Q: The target is a response regulatory domain-containing protein from Opitutae, possibly just one domain of it, and the binder is a 76-residue minibinder.

Target: MSSTRPKYESLAPCHLLVCEDNEDNLFLIQTLARSYGCTTTSAHNGQQAIDYCQETHYDAILMDLAMPRVSGLEASKLIRSSDNPNQKTPIIAVTAEVCSLAQSASVSFGINAYISKPVDPVLLHQTIQKLVK

Starting binder: SEEEDERLKREFIREFREGMRDVRLNPSFSRRRKRRIRRRILYYFKAMFRYAVDDEEIIREAEEEFEEIYREALRQ

Predicted structure:
């Protein structure tokens, strides 16, 4: 019989860009990311996310799709299409609604995974681990 | 192992305390928002610890400590 292995692994070092305009959600995600062993940078809208991605490489991007002005889908597309250090960085979409239409559009926008709101903390950890490792 | 589970418990408790402190120190949050956010953080940490650790006794101990820290935070 093989020994049991822990399912949980710390993701340290791992630096995430978290793109979320709702301050409550941002605090929750930042606190949760810390429990994974991650550090975070916060973008409050899509334009800010694009600007940060041009300046700094992130290990993964958590992208709220429903941000005002520049949507998360638009930001994701621009990050993928422009020359920047995050052209290939995993993008995890966070959305209030997970439907087949939104998922089918994800490939054309360069989104690597979807997580529905409210965020399942275990699913988020597993998704980041899979994409970053 | 029991030794690794105890280490994880200490780490999770440290991060939970820091999360409660960060909520307390945020000047933008009303009292009602702080209470709501703290309750969600409590739920998240319980879920993550049950995912990370198999030992039911250690899980119960950690959940009791999370609850105690949460109650202390509400008094502030």
């Amino acid at each position: 019989m093989s020994s049991t292995r822990p399912k949980y692994e710390s993701l340290a070092p791992c630096h995430l860009l978290v793109c979320e305009d709702n301050e409550d959600n941002l605090f929750l995600i930042q606190t949760l990311a810390r429990s994974y062993g991650c550090t975070t940078t916060s973008a409050h809208n899509g334009q800010q996310a694009i600007d940060y991605c041009q300046e700094t490489h992130y290990d993964a991007i958590l992208m709220d799709l429903a941000m005002p002005r520049v949507s998360g889908l638009e930001a994701s597309k621009l990050i993928r299409s422009s020359d920047n250090p995050n052209q290939k960085t995993p993008i995890i979409a966070v959305t209030a609604e997970v439907c087949s239409l939104a998922q089918s559009a994800s490939v054309s926008f360069g989104i690597n995974a979807y997580i529905s709101k409210p965020v399942d903390p275990v699913l988020l950890h597993q998704t980041i681990q899979k994409l970053v490792k | 192992s029991e030794e690794e589970d105890e280490r994880l418990k200490r780490e999770f408790i440290r991060e939970f305390r820091e999360g409660m402190r960060d909520v307390r120190l945020n000047p933008s949050f009303s009292r009602r928002r702080k209470r709501r956010i703290r309750r969600r953080i409590l739920y998240y940490f319980k879920a993550m610890f049950r995912y990370a650790v198999d030992d039911e006794e250690i899980i119960r101990e950690a959940e009791e400590e999370f609850e105690e820290i949460y109650r202390e935070a509400l008094r502030q």

How does the starting design sit?

A: The structures and binding effects here are all model predictions, so experiments might show something different. Two binder helices and a loop meet a largely helical target surface. On the first helix, L8 and F12 touch the target's Y8, while E15 and D22 form salt bridges with its R34. The loop's F29 rests against the target's E23 and F27.

On the second helix, R33 and R36 pair with an acidic patch formed by the target's E23 and D24. The binder's I37, I41, Y44 and F45 cover a stretch that includes the target's L28, T31 and L32, and its M48 and Y51 lie between the target's Y8 and the helix bearing V122 and H125.

Q: Is Y51->F harmful or helpful to the complex?

A: Harmful, by prediction. On the binder's second helix, Y51 touches the target's K7, Y8, V122, H125 and Q126. Phenylalanine keeps most of these and makes a backbone hydrogen bond to K7, but loses H125. The tyrosine hydroxyl may help seat the ring in these partly polar surroundings.

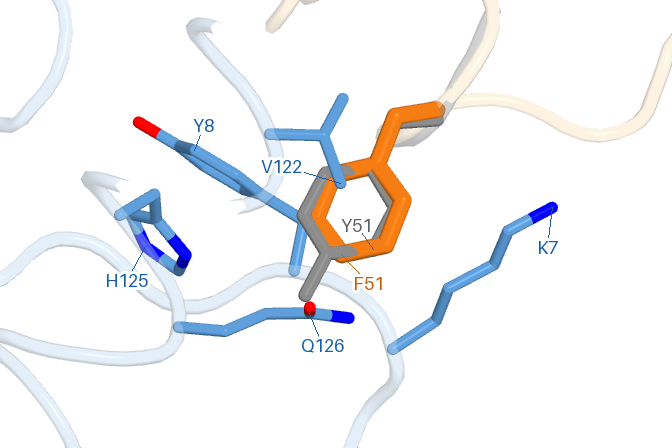
Y51->F beside the target's K7, Y8, V122, H125 and Q126, with the old side chain gray, the new one orange and target residues blue. In every panel, a dashed line is a polar contact in that particular model; the description keeps to bonds found in a majority of the models.

Q: How would you classify N26->M: enhancing, neutral or detrimental?

A: Neutral in the predictions, so N26 stays. This loop asparagine only grazes the target's E23 and F27. Methionine settles against F27, but that added nonpolar contact apparently counts for little.

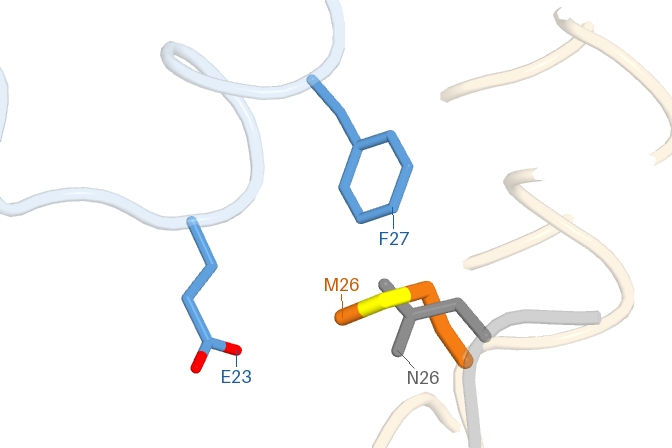
N26->M with the target's E23 and F27.

Q: Which label fits D22->N: beneficial, detrimental or neutral?

A: Neutral, as computed, and it is not kept. The uncharged amide preserves the first helix's contact with the target's F27 but gives up the salt bridge to R34. That particular charge pair seems dispensable.

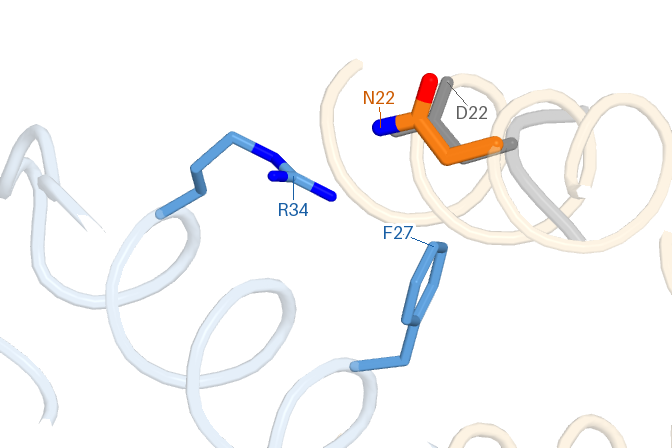
D22->N with the target's F27 and R34.

Q: In what direction, if any, would I41->E move binding?

A: Sharply downward, the prediction says. I41, midway along the binder's second helix, lies against the target's L28 and T31. With glutamate, the binder can no longer be placed reliably. Burying a charge against that leucine would plausibly be costly.

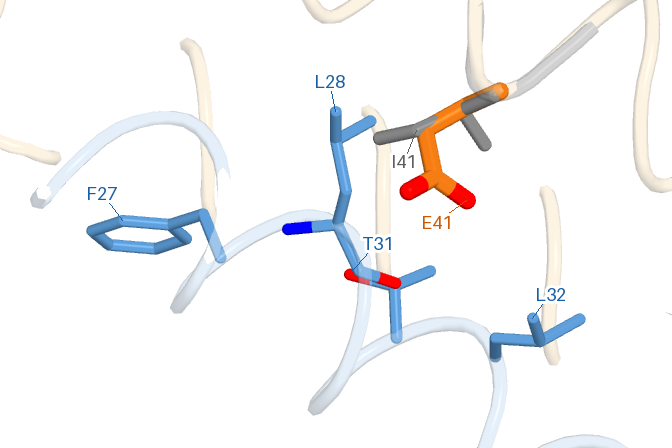
I41->E, laid onto the earlier design's pose, with the target's F27, L28, T31 and L32.

Q: Is binding preserved, improved or reduced following R40->Y?

A: Predicted binding is reduced. R40, on the second helix, leans on the target's L28, as arginine's flexible carbon chain allows. A rigid ring may fit less well, but the variant's position is too uncertain for its contacts to explain the loss.

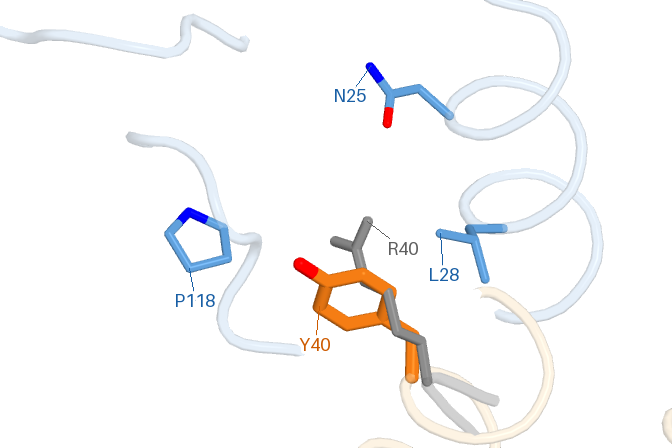
R40->Y with the target's N25, L28 and P118.

Q: What's the likely effect of R33->Y?

A: A predicted loss in binding. Early in the second helix, R33 forms salt bridges with the target's E23 and D24. Tyrosine touches and hydrogen-bonds to D24, but both bridges go, as does the contact between the binder's I37 and D24. A neutral hydrogen bond seems a poor replacement for positive charge at this acidic patch.

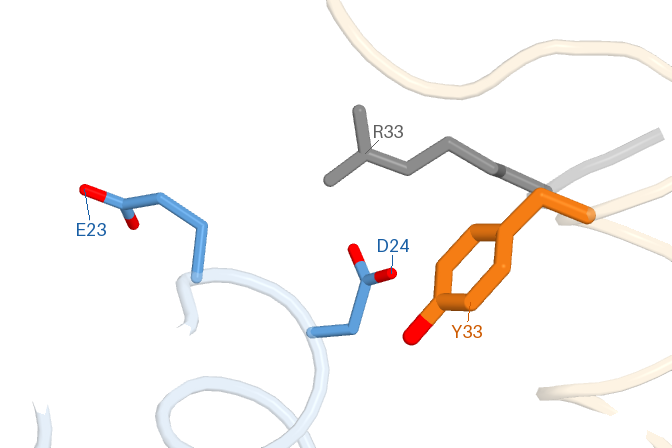
R33->Y with the target's E23 and D24.

Q: Does I41->A help or harm the complex?

A: It is predicted to do great harm, leaving no trustworthy binding arrangement. Alanine is nonpolar and suits a helix, but is probably too short to fill the space against the target's L28 and T31. So charge alone cannot account for the sensitivity of this position.

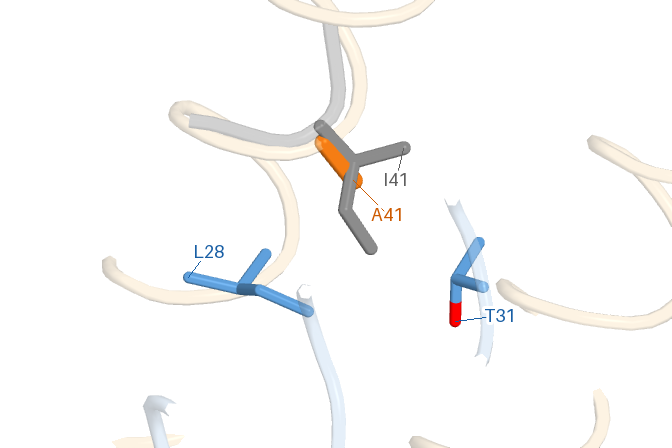
I41->A with the target's L28 and T31.

Q: Would you class F12->M as enhancing, neutral or detrimental?

A: Detrimental to modelled affinity. The ring of F12, on the first helix, rests against the target's Y8, whereas methionine keeps no lasting contact with the target. A flexible chain probably cannot replace the broad surface of an aromatic ring.

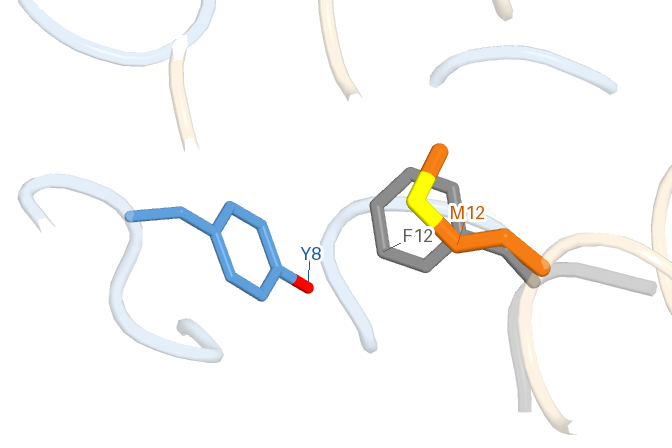
F12->M with the target's Y8.

Q: And what label would you give F12->V?

A: Strongly detrimental in the predictions, more so than methionine. It is no longer clear how the binder sits. Valine is probably too short to reach the target's Y8 and is less suited to a helix, so being hydrophobic does not appear to be enough here.

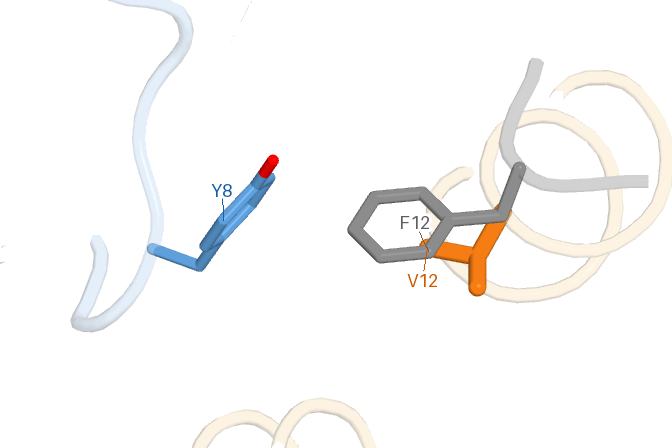
F12->V with the target's Y8.

Q: Which way, if at all, does M48->W shift binding?

A: Downward, as modelled. M48, on the second helix, nestles among the target's Y8, Y36, P121, V122 and H125. Tryptophan may be too bulky for that pocket, though there is no dependable geometry for the variant to confirm it.

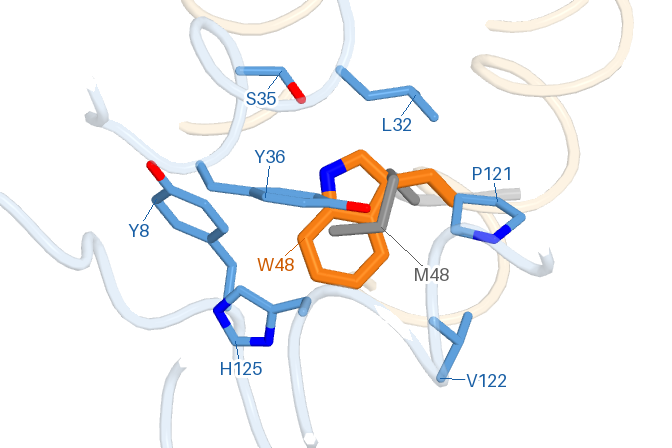
M48->W with the target's Y8, L32, S35, Y36, P121, V122 and H125.

Q: Does I41->N preserve, improve or reduce binding?

A: It greatly reduces predicted binding, and the binder's placement is again in doubt. Asparagine is near isoleucine in size but brings a polar amide to the target's L28 and T31. Together with glutamate and alanine, it suggests that this position needs both bulk and nonpolar character.

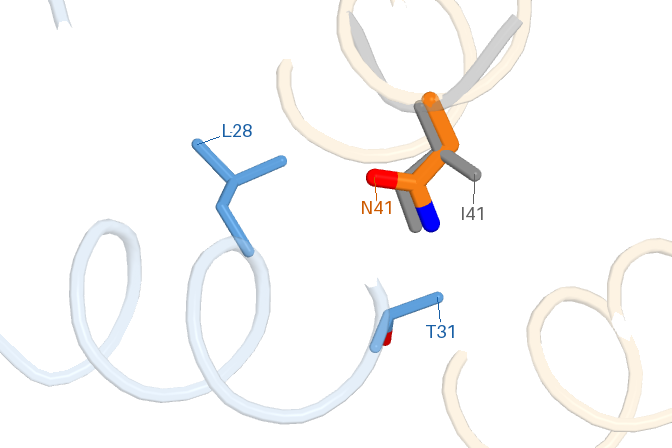
I41->N, laid onto the earlier design's pose, with the target's L28 and T31.

Q: What is Y51->K likely to do?

A: A large loss is predicted, with no convincing fit to the target. Lysine removes the ring that lies against the target's Y8 and V122 and could bring positive charge near its K7. The milder loss with phenylalanine suggests that the ring matters as well as the hydroxyl.

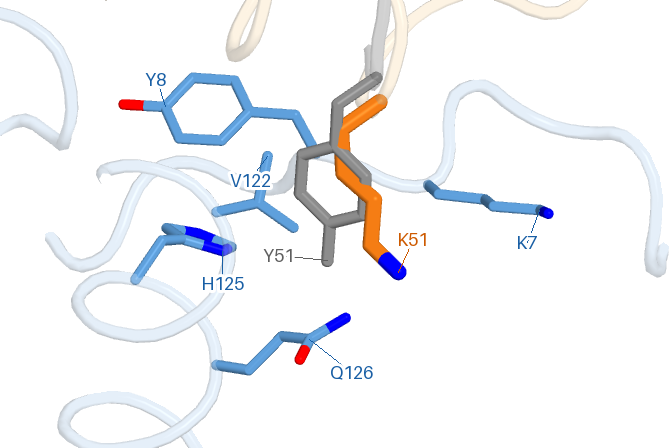
Y51->K with the target's K7, Y8, V122, H125 and Q126.

Q: Is E15->V helpful or harmful?

A: Very helpful, by prediction, and it replaces the starting sequence as the best design so far. E15, on the first helix, both touches the target's R34 and forms a salt bridge with it. Valine keeps the touch without the bridge. A compact nonpolar group may suit the arginine's carbon chain better, although the contacts alone don't explain so large a gain.

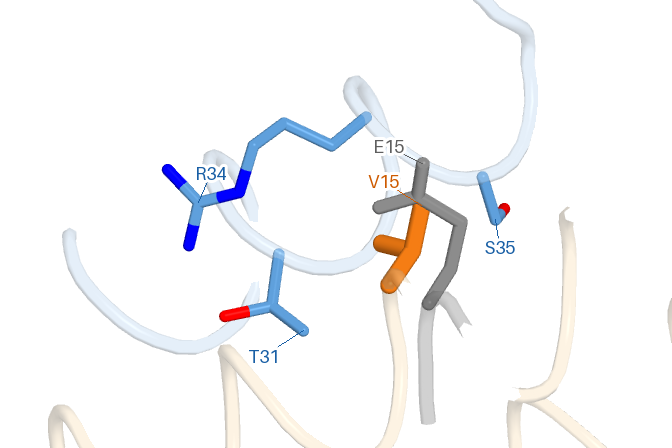
E15->V with the target's T31, R34 and S35.

Q: With V15 in place, how would you classify M48->I?

A: Neutral for computed affinity, so methionine stays. Isoleucine holds on to the target's Y8, Y36, V122 and H125, losing only P121. The pocket seems to accept another medium-sized hydrophobic residue more readily than it does tryptophan.

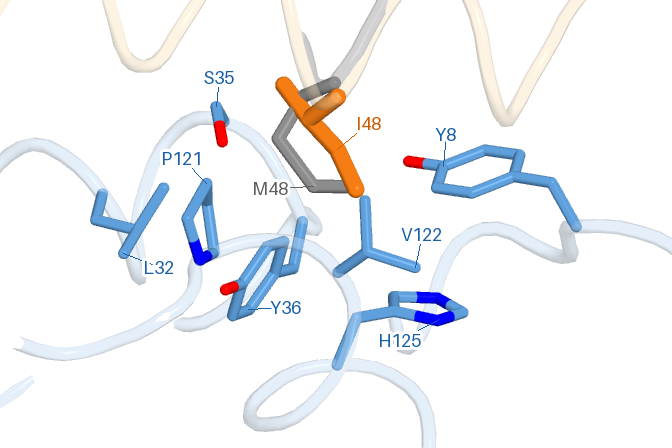
M48->I with the target's Y8, L32, S35, Y36, P121, V122 and H125.

Q: Is Y44->E beneficial, detrimental or neutral?

A: Highly detrimental to predicted binding. Y44, on the second helix, spans the target's L28, L32 and P121, while glutamate reaches only P121. The binder's I37 also loses L28. New contacts from its V15 to the target's S35 and its R33 to D24 do not compensate. A carboxylate is probably a poor cover for those leucines.

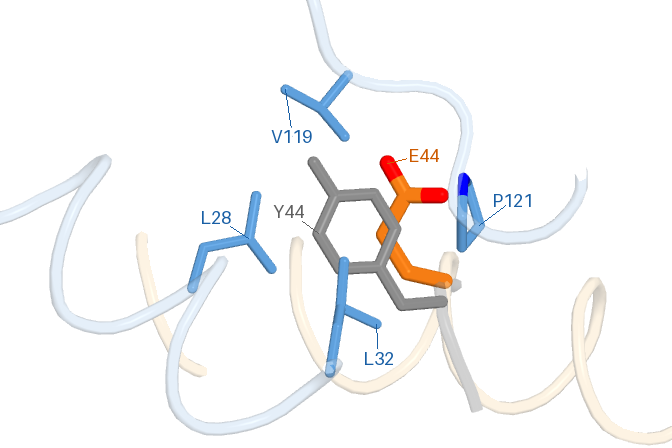
Y44->E with the target's L28, L32, V119 and P121.

Q: In what direction does E11->Q move binding, if any?

A: Predicted binding stays about where it is, and the substitution is not kept. E11, on the first helix, has no consistent contact with the target, and glutamine only brushes the target's Y8 and S35. Charge seems to matter little at this edge.

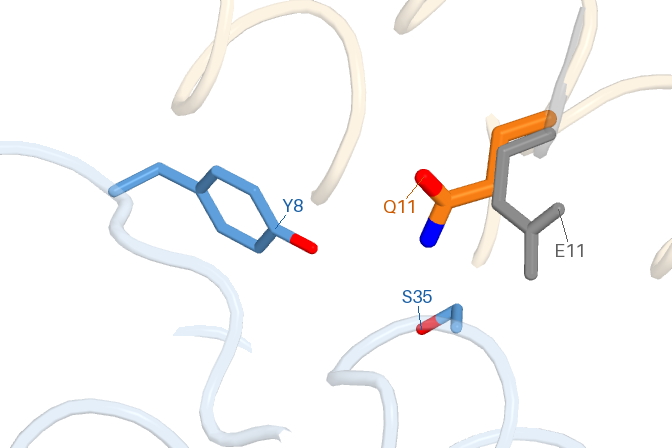
E11->Q with the target's Y8 and S35.

Q: After G19->A, is binding preserved, improved or reduced?

A: Improved, as modelled, so A19 joins V15 in the best design so far. Glycine only skims the target's T31. Alanine lightly touches F27, T31 and R34, while the binder's I37 loses its contact with L28. These faint contacts hardly explain the gain, which may come from alanine steadying the first helix.

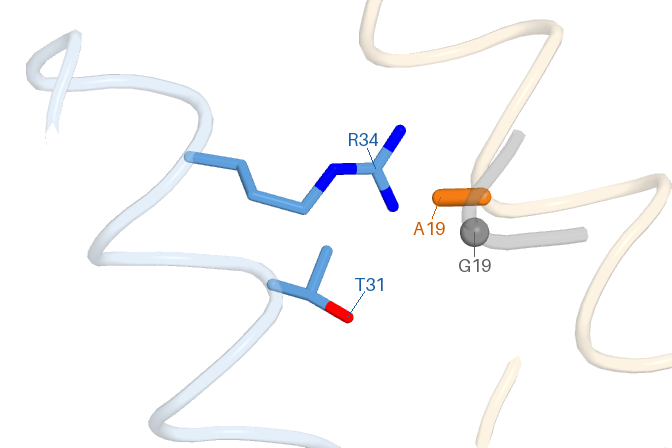
G19->A with the target's T31 and R34.

Q: What would you expect from E18->L?

A: A large predicted loss. In the best design so far, E18 on the first helix forms a salt bridge with the target's R34, and leucine makes no stable target contact in its place. Unlike the acids at binder positions 15 and 22, this one seems important, perhaps more so now that E15 is gone.

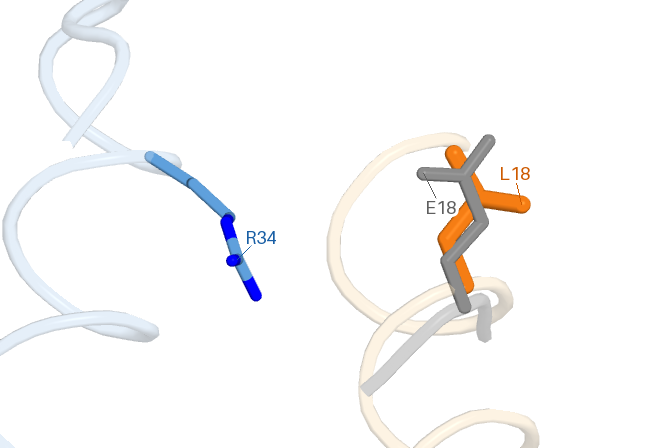
E18->L with the target's R34.

Q: Does F29->W harm or help the complex?

A: It helps, according to the prediction, and is carried forward. Either ring at this loop position rests against the target's E23 and F27. The larger indole may cover them more fully, but the unchanged partners leave the reason open.

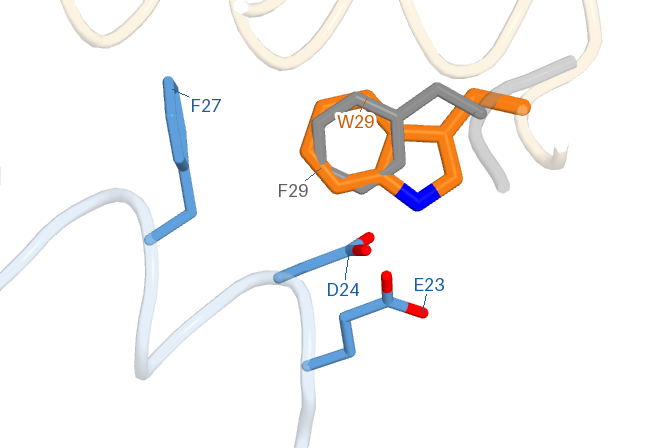
F29->W with the target's E23, D24 and F27.

Q: Which design is best overall?

A: The one combining E15->V, G19->A and F29->W. It is predicted to bind far better than the start, and its interface is modelled with confidence.

Final binder: SEEEDERLKREFIRVFREAMRDVRLNPSWSRRRKRRIRRRILYYFKAMFRYAVDDEEIIREAEEEFEEIYREALRQ

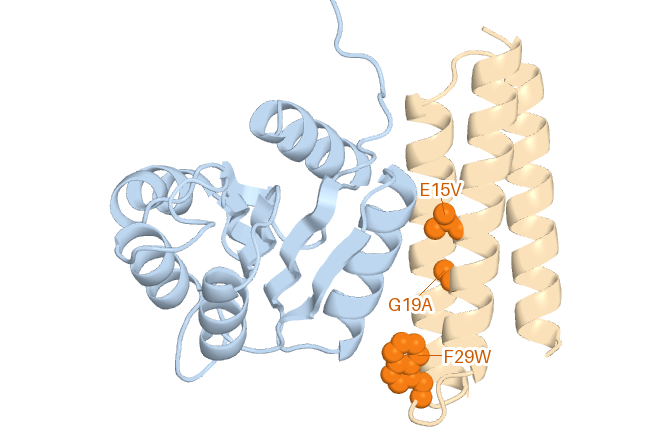
The whole final complex, with the target pale blue, the binder pale orange and the side chains that differ from the start as orange spheres.

Q: What does this target want from a binder?

A: The predictions favor a hydrophobic core on the binder's second helix. That means a bulky nonpolar I41 against the target's F27, L28 and T31, an aromatic Y44 over its L28, L32 and P121, and methionine or isoleucine at binder position 48. Around the target's Y8, they favor the binder's F12 and Y51 rings, with the tyrosine hydroxyl retained.

At the edges, they favor the binder's R33 facing the target's E23 and D24, its E18 paired with R34, and its flexible R40 beside L28. They also prefer a compact V15, the helix-forming A19 and a broad W29 ring against the target's F27.

They disfavor shrinking binder position 41 or making it polar, putting charge at 41, 44 or 51, crowding 48, and removing the ring at 12. Salt bridges need judging individually: predicted binding falls when those of R33 or E18 go, holds without that of D22, and rises when valine replaces E15.